# A phenylalanine patch and its charged rim

A phenylalanine sits on a strand at the heart of this site, one of an aromatic cluster bordered by lysines and acidic residues. The target is a CSD domain-containing protein from Flavobacteriaceae, or possibly one domain of it, and the binder is a 91-residue miniprotein. Every structure and outcome here is computed, and none is measured.

Target sequence: MIKQIIKKLINTNKTNTMKEGTVKFFNNAKGFGFIKLNDSDEEIFVHSTNLIDDIKEDDKVKFDVEQGDKGLSAVKVSLI

Starting binder: DNPLPPGAIVTIEMLKRMIAETERLARRLRRKKGLSPSVLAAIPIMFDAIEVFRNMARDFERRGASQKERRKLYEYVRALYRWVKRVYDAN

Here is the predicted structure of the unmutated complex.
Amino acid sequence: MIKQIIKKLINTNKTNTMKEGTVKFFNNAKGFGFIKLNDSDEEIFVHSTNLIDDIKEDDKVKFDVEQGDKGLSAVKVSLI
Amino acid sequence: DNPLPPGAIVTIEMLKRMIAETERLARRLRRKKGLSPSVLAAIPIMFDAIEVFRNMARDFERRGASQKERRKLYEYVRALYRWVKRVYDAN
Repeated sequence: MIKQIIKKLINTNKTNTMKEGTVKFFNNAKGFGFIKLNDSDEEIFVHSTNLIDDIKEDDKVKFDVEQGDKGLSAVKVSLI
Repeated sequence: DNPLPPGAIVTIEMLKRMIAETERLARRLRRKKGLSPSVLAAIPIMFDAIEVFRNMARDFERRGASQKERRKLYEYVRALYRWVKRVYDAN
């Protein structure tokens, strides 16, 4: 419960401080997209407010994964 | 929503149906009680994405878009559906 939440946050920061992926889709006008993770078949949601760099389809990116009640989201997204 | 089988033909009706199902799920999410501010902020973004993909499907219908284009939109809508479903299931 609380210890599991703290352990999850610590593990995210320690084991995977940076994830890599390829932008699957990004719509600039609406500010949303999806990133395909390099190490899985999963897509991760990204919003423009969490971009360090501007991104477009097929860009290679690095990011942190934030888990919460809105699912997994990419944050601190920057170009490699 | 299911992964696209290899060699499957993507029709405009299929795309519209997937978008409609995604919208129905997003509407169910919106009706839930006790949603956090982060989920409440995500919901308008879900509907923006639905609108974008619906407009793309309408454009594809008007100009007879290729299977390559239709398959790409299929994958976009599937990614959106999976995100909406993950948020729905978590709340």

That phenylalanine is the target's F34, and with F25, F32 and F45 it forms a patch covered by the binder's helices 2 and 3. Around it lie the target's K24, K30, E42, E43 and E57, and a loop bearing D69 and K70. Each mutant is made from, and compared with, the best design so far, called the reference.

## The face of helix 3

V77I ranks about the same as the starting design, which remains the reference. Neither side chain touches the target steadily, so the extra carbon has little to act on. A salt bridge from binder E51 to target K30 disappears without evident cost.

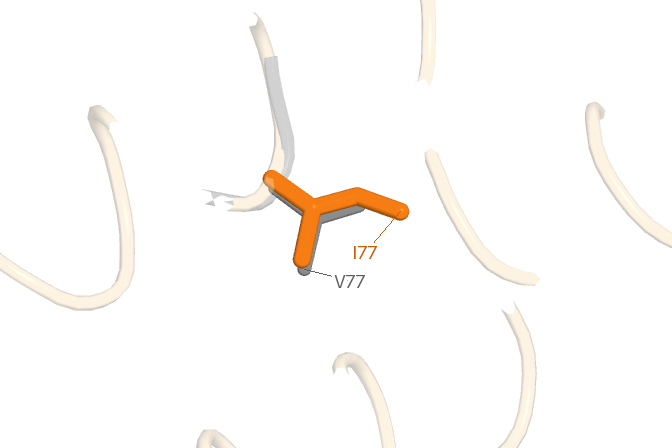
V77I, with no target residue near enough to draw; close-ups show old side chains in gray, new ones in orange and target residues in blue. Here and below, any dashes link polar atoms that lie close in one sampled model; only those that persist from model to model count as bonds in the text.

S38G, V39F and A79E together give a large predicted loss, with no reliable bound structure. In the reference, binder S38 hydrogen-bonds to target D69, V39 rests against D69 and K70, and A79 lies on F34 and E43. A glutamate beside the target's E43 may be repelled, but the other edits could matter as much.

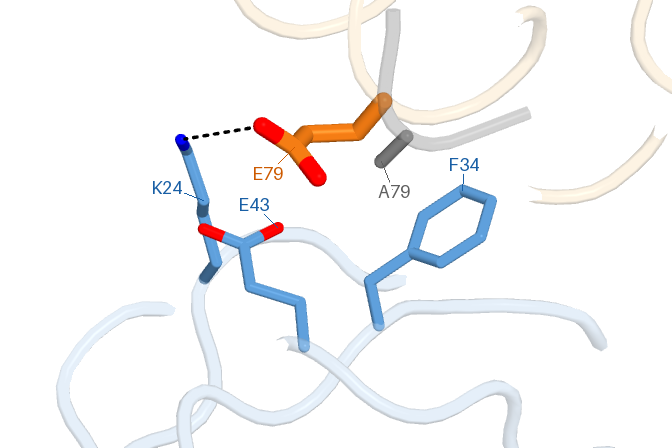
A79E with the target's K24, F34 and E43.

The mutant carrying A49Y, Y76W and V87L ranks far worse and cannot be placed confidently. Each edit enlarges a contact residue: A49 on target F32, Y76 on K24 and F25, and V87 on K70. Crowding is plausible, though its source is unresolved.

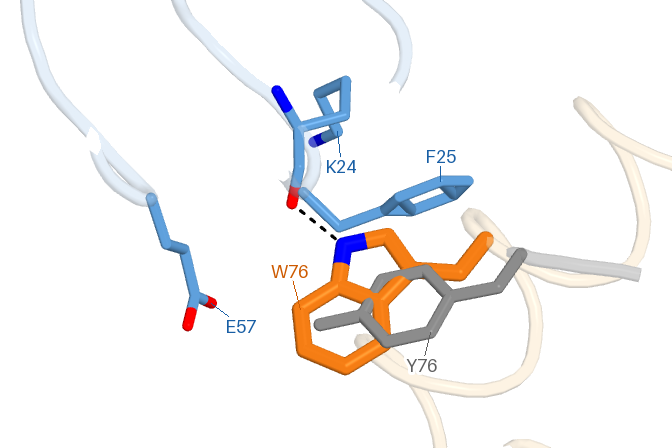
Y76W with the target's K24, F25 and E57.

With K72Q, Y76W and R86Y, the design is expected to be a much weaker binder. The tryptophan stays on target F25 but trades the tyrosine's hydrogen bond to E57 for one to the K24 backbone. Neutral Q72 and Y86 give up salt bridges to target E57 and E42, and neighbouring bridges vanish too. New contacts from Y86 to target Q67 and G71 apparently do not compensate.

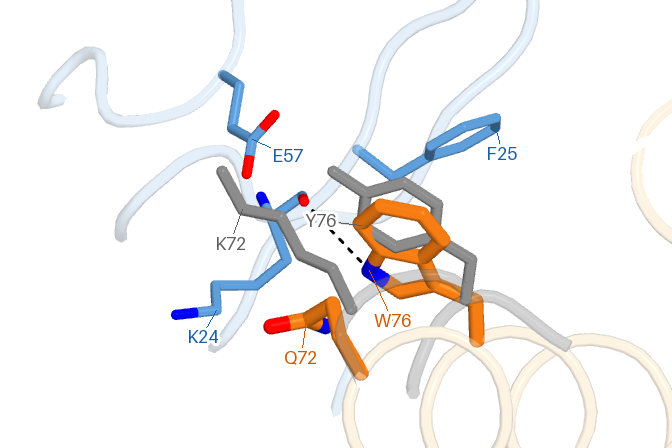
Y76W and K72Q with the target's K24, F25 and E57.

## Helix 2 over the aromatic patch

A49M alone makes a far poorer predicted binder. Alanine touches only target F32, whereas methionine also reaches F34 and F45. Yet binder I45 leaves target H47, and D48 and E51 lose their salt bridges to K30. The longer side chain may prop the helix away from its other partners.

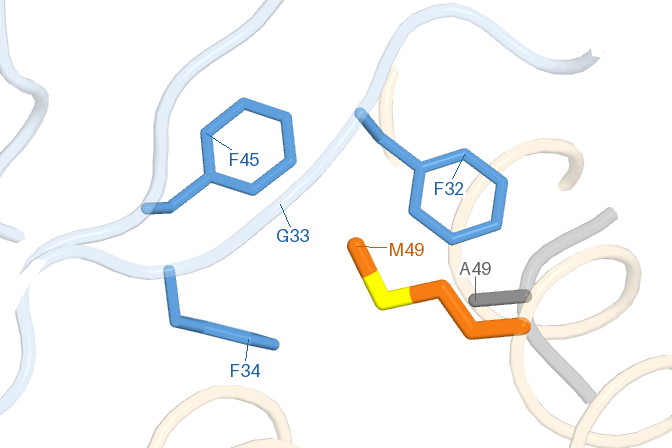
A49M with the target's F32, G33, F34 and F45.

F53V also ranks far worse. The binder's phenylalanine lies against target F25 and F32, while valine makes no lasting contact. With no other edit present, the result suggests that this position needs enough reach to meet the target's rings.

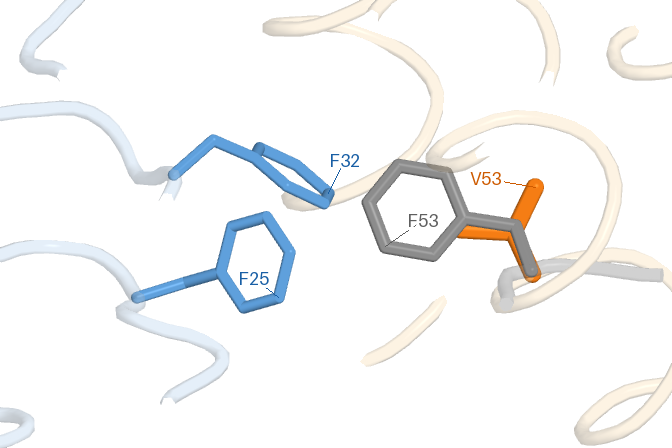
F53V with the target's F25 and F32.

## The rim and the D69 loop

Combining E51K, V87L and N91M brings a large predicted loss. Lysine cannot pair with target K30 as glutamate does, methionine drops the hydrogen bond to the D69 backbone, and L87 contacts target L72 in place of K70. Binder V39 also leaves that loop, so a disturbed fit there may contribute.

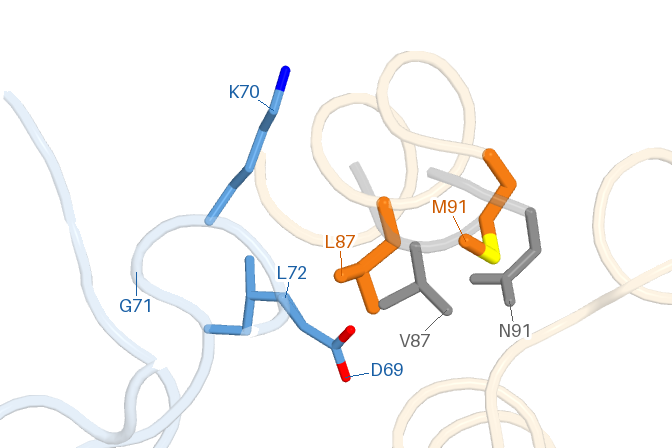
V87L and N91M with the target's D69, K70, G71 and L72.

V52D, K72Y and V87Q yield a much poorer predicted binder with an uncertain placement. Polar groups replace valines that rest on target K30, F32 and K70, and tyrosine removes the charge facing E57. Burying aspartate against a ring is generally costly, although this mutant cannot isolate that effect.

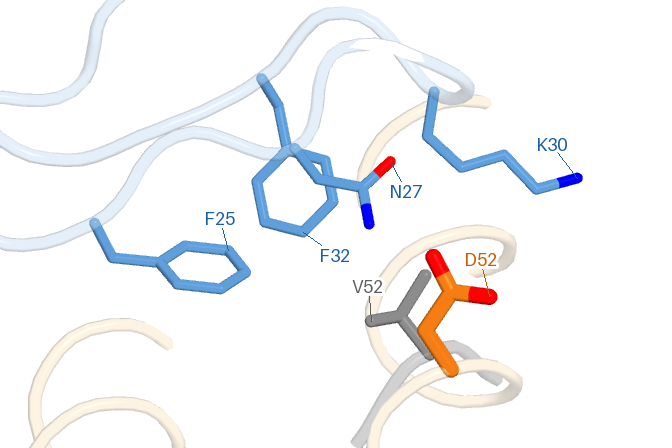
V52D, overlaid on the reference pose, with the target's F25, N27, K30 and F32.

A90L is expected to be a stronger binder and becomes the reference. Near the end of helix 3, alanine only grazes target D69, while leucine brushes G68, D69 and G71. It may cover the loop a little better or favor the helix, but such light contacts do not fully explain the gain. The bridge from binder E51 to target K30 again proves dispensable.

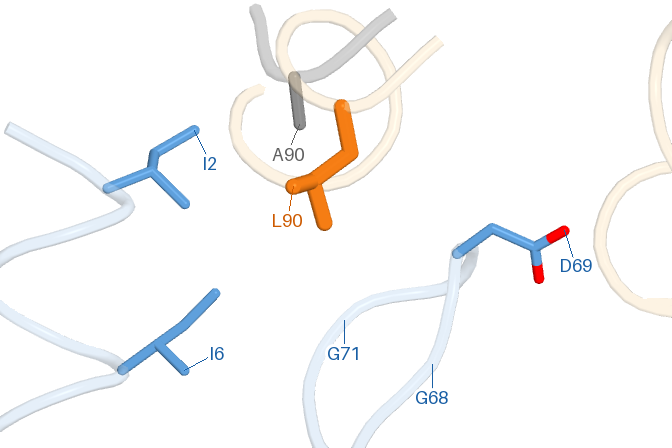
A90L with the target's I2, I6, G68, D69 and G71.

## The centre and its neighbouring charges

D48N, F53L and L80M rank far worse than the new reference, and the binder shifts position. M80 reaches target F32 as well as F34, but N48 lets go of K30 and L53 loses F25. The failure of leucine to reach that ring echoes valine, though the shared outcome cannot be assigned to it.

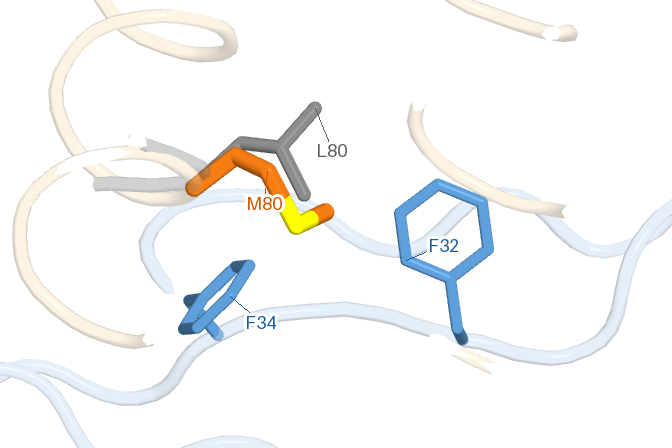
L80M with the target's F32 and F34.

A large predicted loss follows I45V, Y76Q and A79R. Arginine gains a salt bridge to target E43, but the shorter V45 loses F32, and Q76 exchanges the hydrogen bond to E57 for one to the K24 backbone. An attractive new charge pair does not ensure a better overall fit.

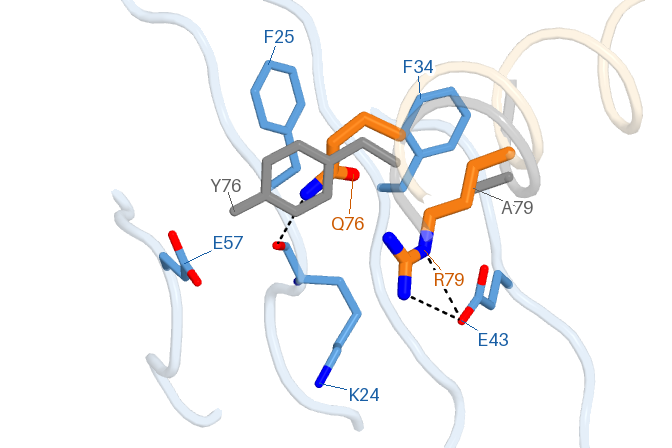
A79R and Y76Q with the target's K24, F25, F34, E43 and E57.

R82H leaves the ranking essentially unchanged, and the reference stands. Arginine's salt bridges to target E42 and E43 disappear, and histidine forms no steady replacement. These pairs probably contribute little, as is common where water competes for charged groups.

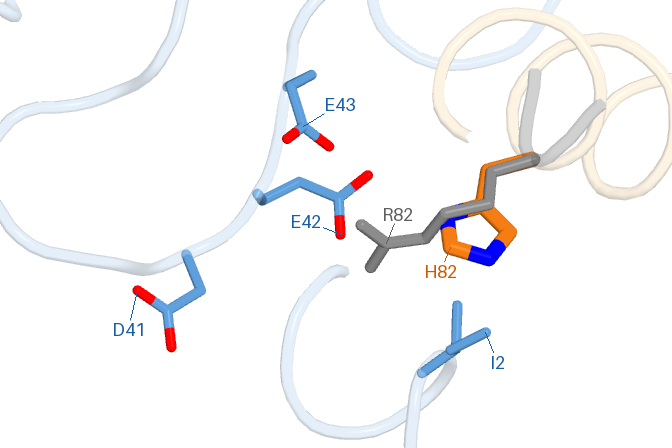
R82H with the target's I2, D41, E42 and E43.

The mutant with A42E, I45L and L90Y is expected to be a far weaker binder, and its placement is unreliable. It puts a charge where alanine touches target K70, reshapes the side chain on F32, F45 and H47, and adds a ring beside the D69 loop. Any of these might disrupt the fit.

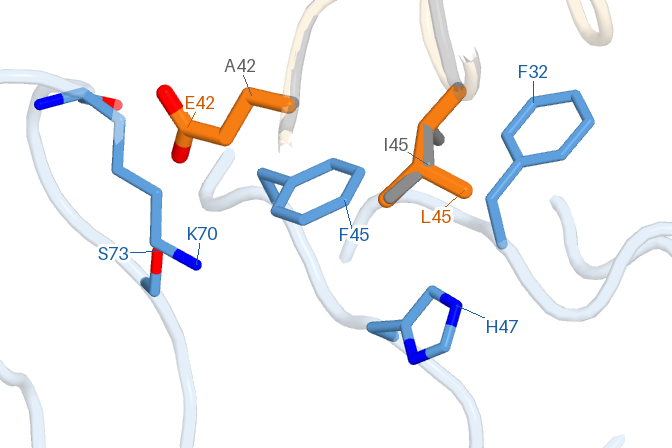
I45L and A42E, overlaid on the reference pose, with the target's F32, F45, H47, K70 and S73.

W83K by itself ranks far worse, leaving no dependable model of the complex. Tryptophan covers target F34 and F45 and hydrogen-bonds to the K70 backbone. Flexible, charged lysine lacks that broad flat surface, which suggests that the indole ring anchors the interface.

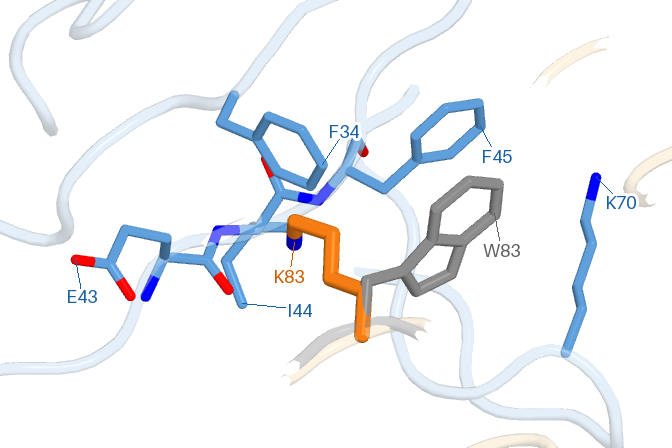
W83K, overlaid on the reference pose, with the target's F34, E43, I44, F45 and K70.

## The side bearing F25 and K30

V52A, Y76R and R82E make a much poorer predicted binder. R76 keeps target F25 and forms a salt bridge with E57, while A52 loses valine's light contacts with N27, K30 and F32. Since losing the bridges at binder position 82 is tolerated with histidine, a likelier problem there is the negative charge near the target's acids, though the edits are not separated.

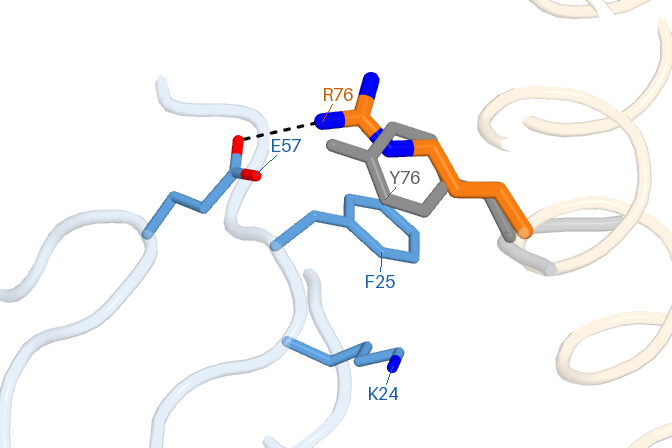
Y76R with the target's K24, F25 and E57.

For D48Q, V52T and A79E the predicted loss is large, and no convincing pose emerges. The edits remove the acid paired with target K30, add a hydroxyl near F32, and again set glutamate beside E43. Both mutants containing A79E lack a reliable pose, but each carries other edits.

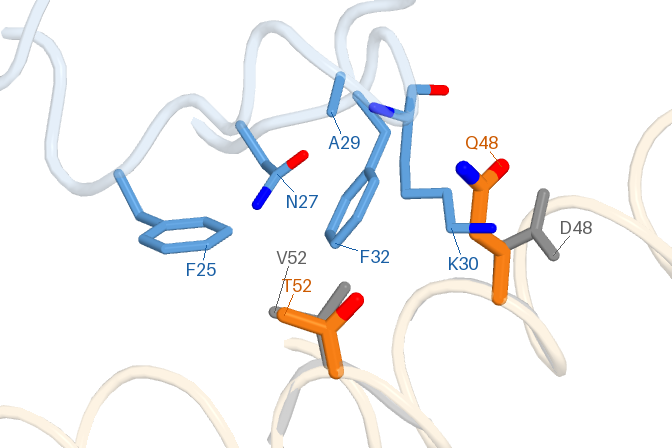
V52T and D48Q, overlaid on the reference pose, with the target's F25, N27, A29, K30 and F32.

A49S, E51I and Y76F rank far worse. Serine still touches target F32, position 51 has no steady partner before or after, and F76 keeps K24 and F25 while losing the hydrogen bond to E57. These modest changes in contact leave the size of the drop unexplained.

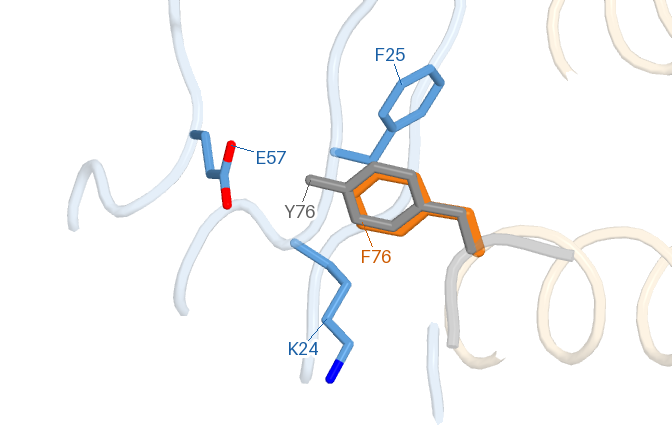
Y76F with the target's K24, F25 and E57.

P3K, A49G and Y76N together give a predicted gain, and this mutant becomes the reference. K3 has no steady target contact, G49 only skims target F32, and N76 keeps F25 without the bond to E57. Elsewhere, binder E51 and V52 engage target K30, and A79 meets K24. Smaller side chains may let the helices settle closer, but no single edit can be credited.

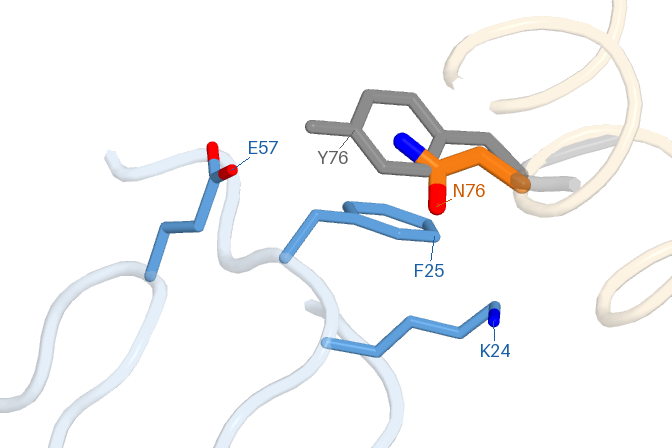
Y76N with the target's K24, F25 and E57.

D48P is expected to be a much weaker binder than this reference. Proline still touches target K30, but the salt bridges to it from binder positions 48 and 51 are gone. Proline also lacks the backbone NH that a helix uses, so distortion may add to the lost charge.

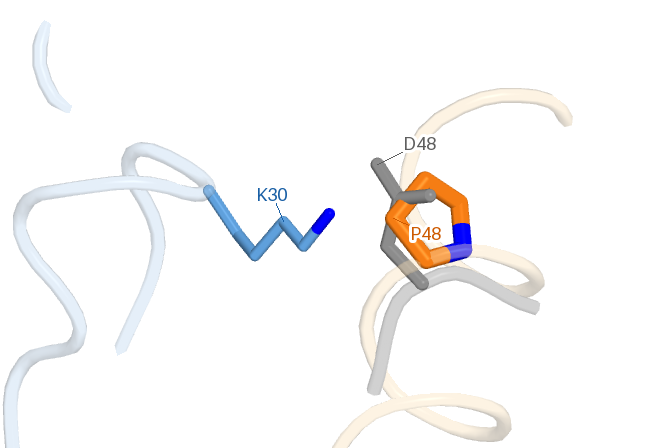
D48P with the target's K30.

## The whole interface

The best design carries P3K, A49G, Y76N and A90L. It ranks far better than the start, and its interface is modelled with confidence.

Final binder: DNKLPPGAIVTIEMLKRMIAETERLARRLRRKKGLSPSVLAAIPIMFDGIEVFRNMARDFERRGASQKERRKLYENVRALYRWVKRVYDLN

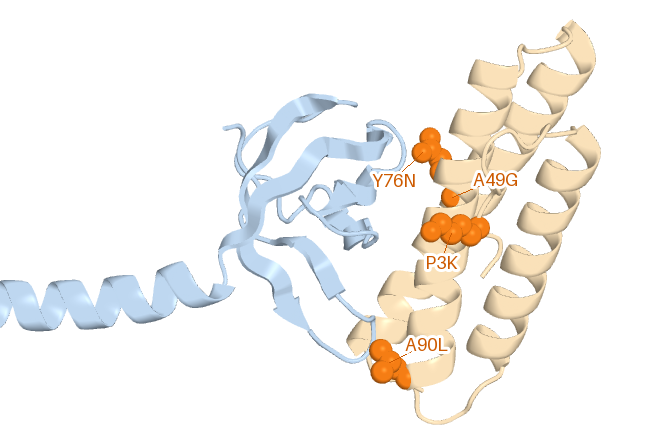
The final complex, with the target in pale blue, the binder in pale orange and side chains that differ from the start as orange spheres.

The predictions favor aromatic side chains on the target's phenylalanines: binder W83 over F34 and F45, and F53 against F25. Binder I45, A79 and L80 complete this nonpolar face, although they are tested only in combinations. Position 49 appears to need a very small residue, and leucine is favored over alanine at 90. Asparagine serves at 76 alongside G49 and K3, so neither a ring nor a hydrogen bond to target E57 seems essential there.

At the rim, the favored design keeps binder D48 opposite target K30, K72 opposite E57 and R86 opposite E42, while the salt bridges from E51 and R82 look optional. The predictions argue against bulk at binder position 49, a shorter side chain at 53, lysine at 83 and proline at 48, and more tentatively against acids facing the target's E43.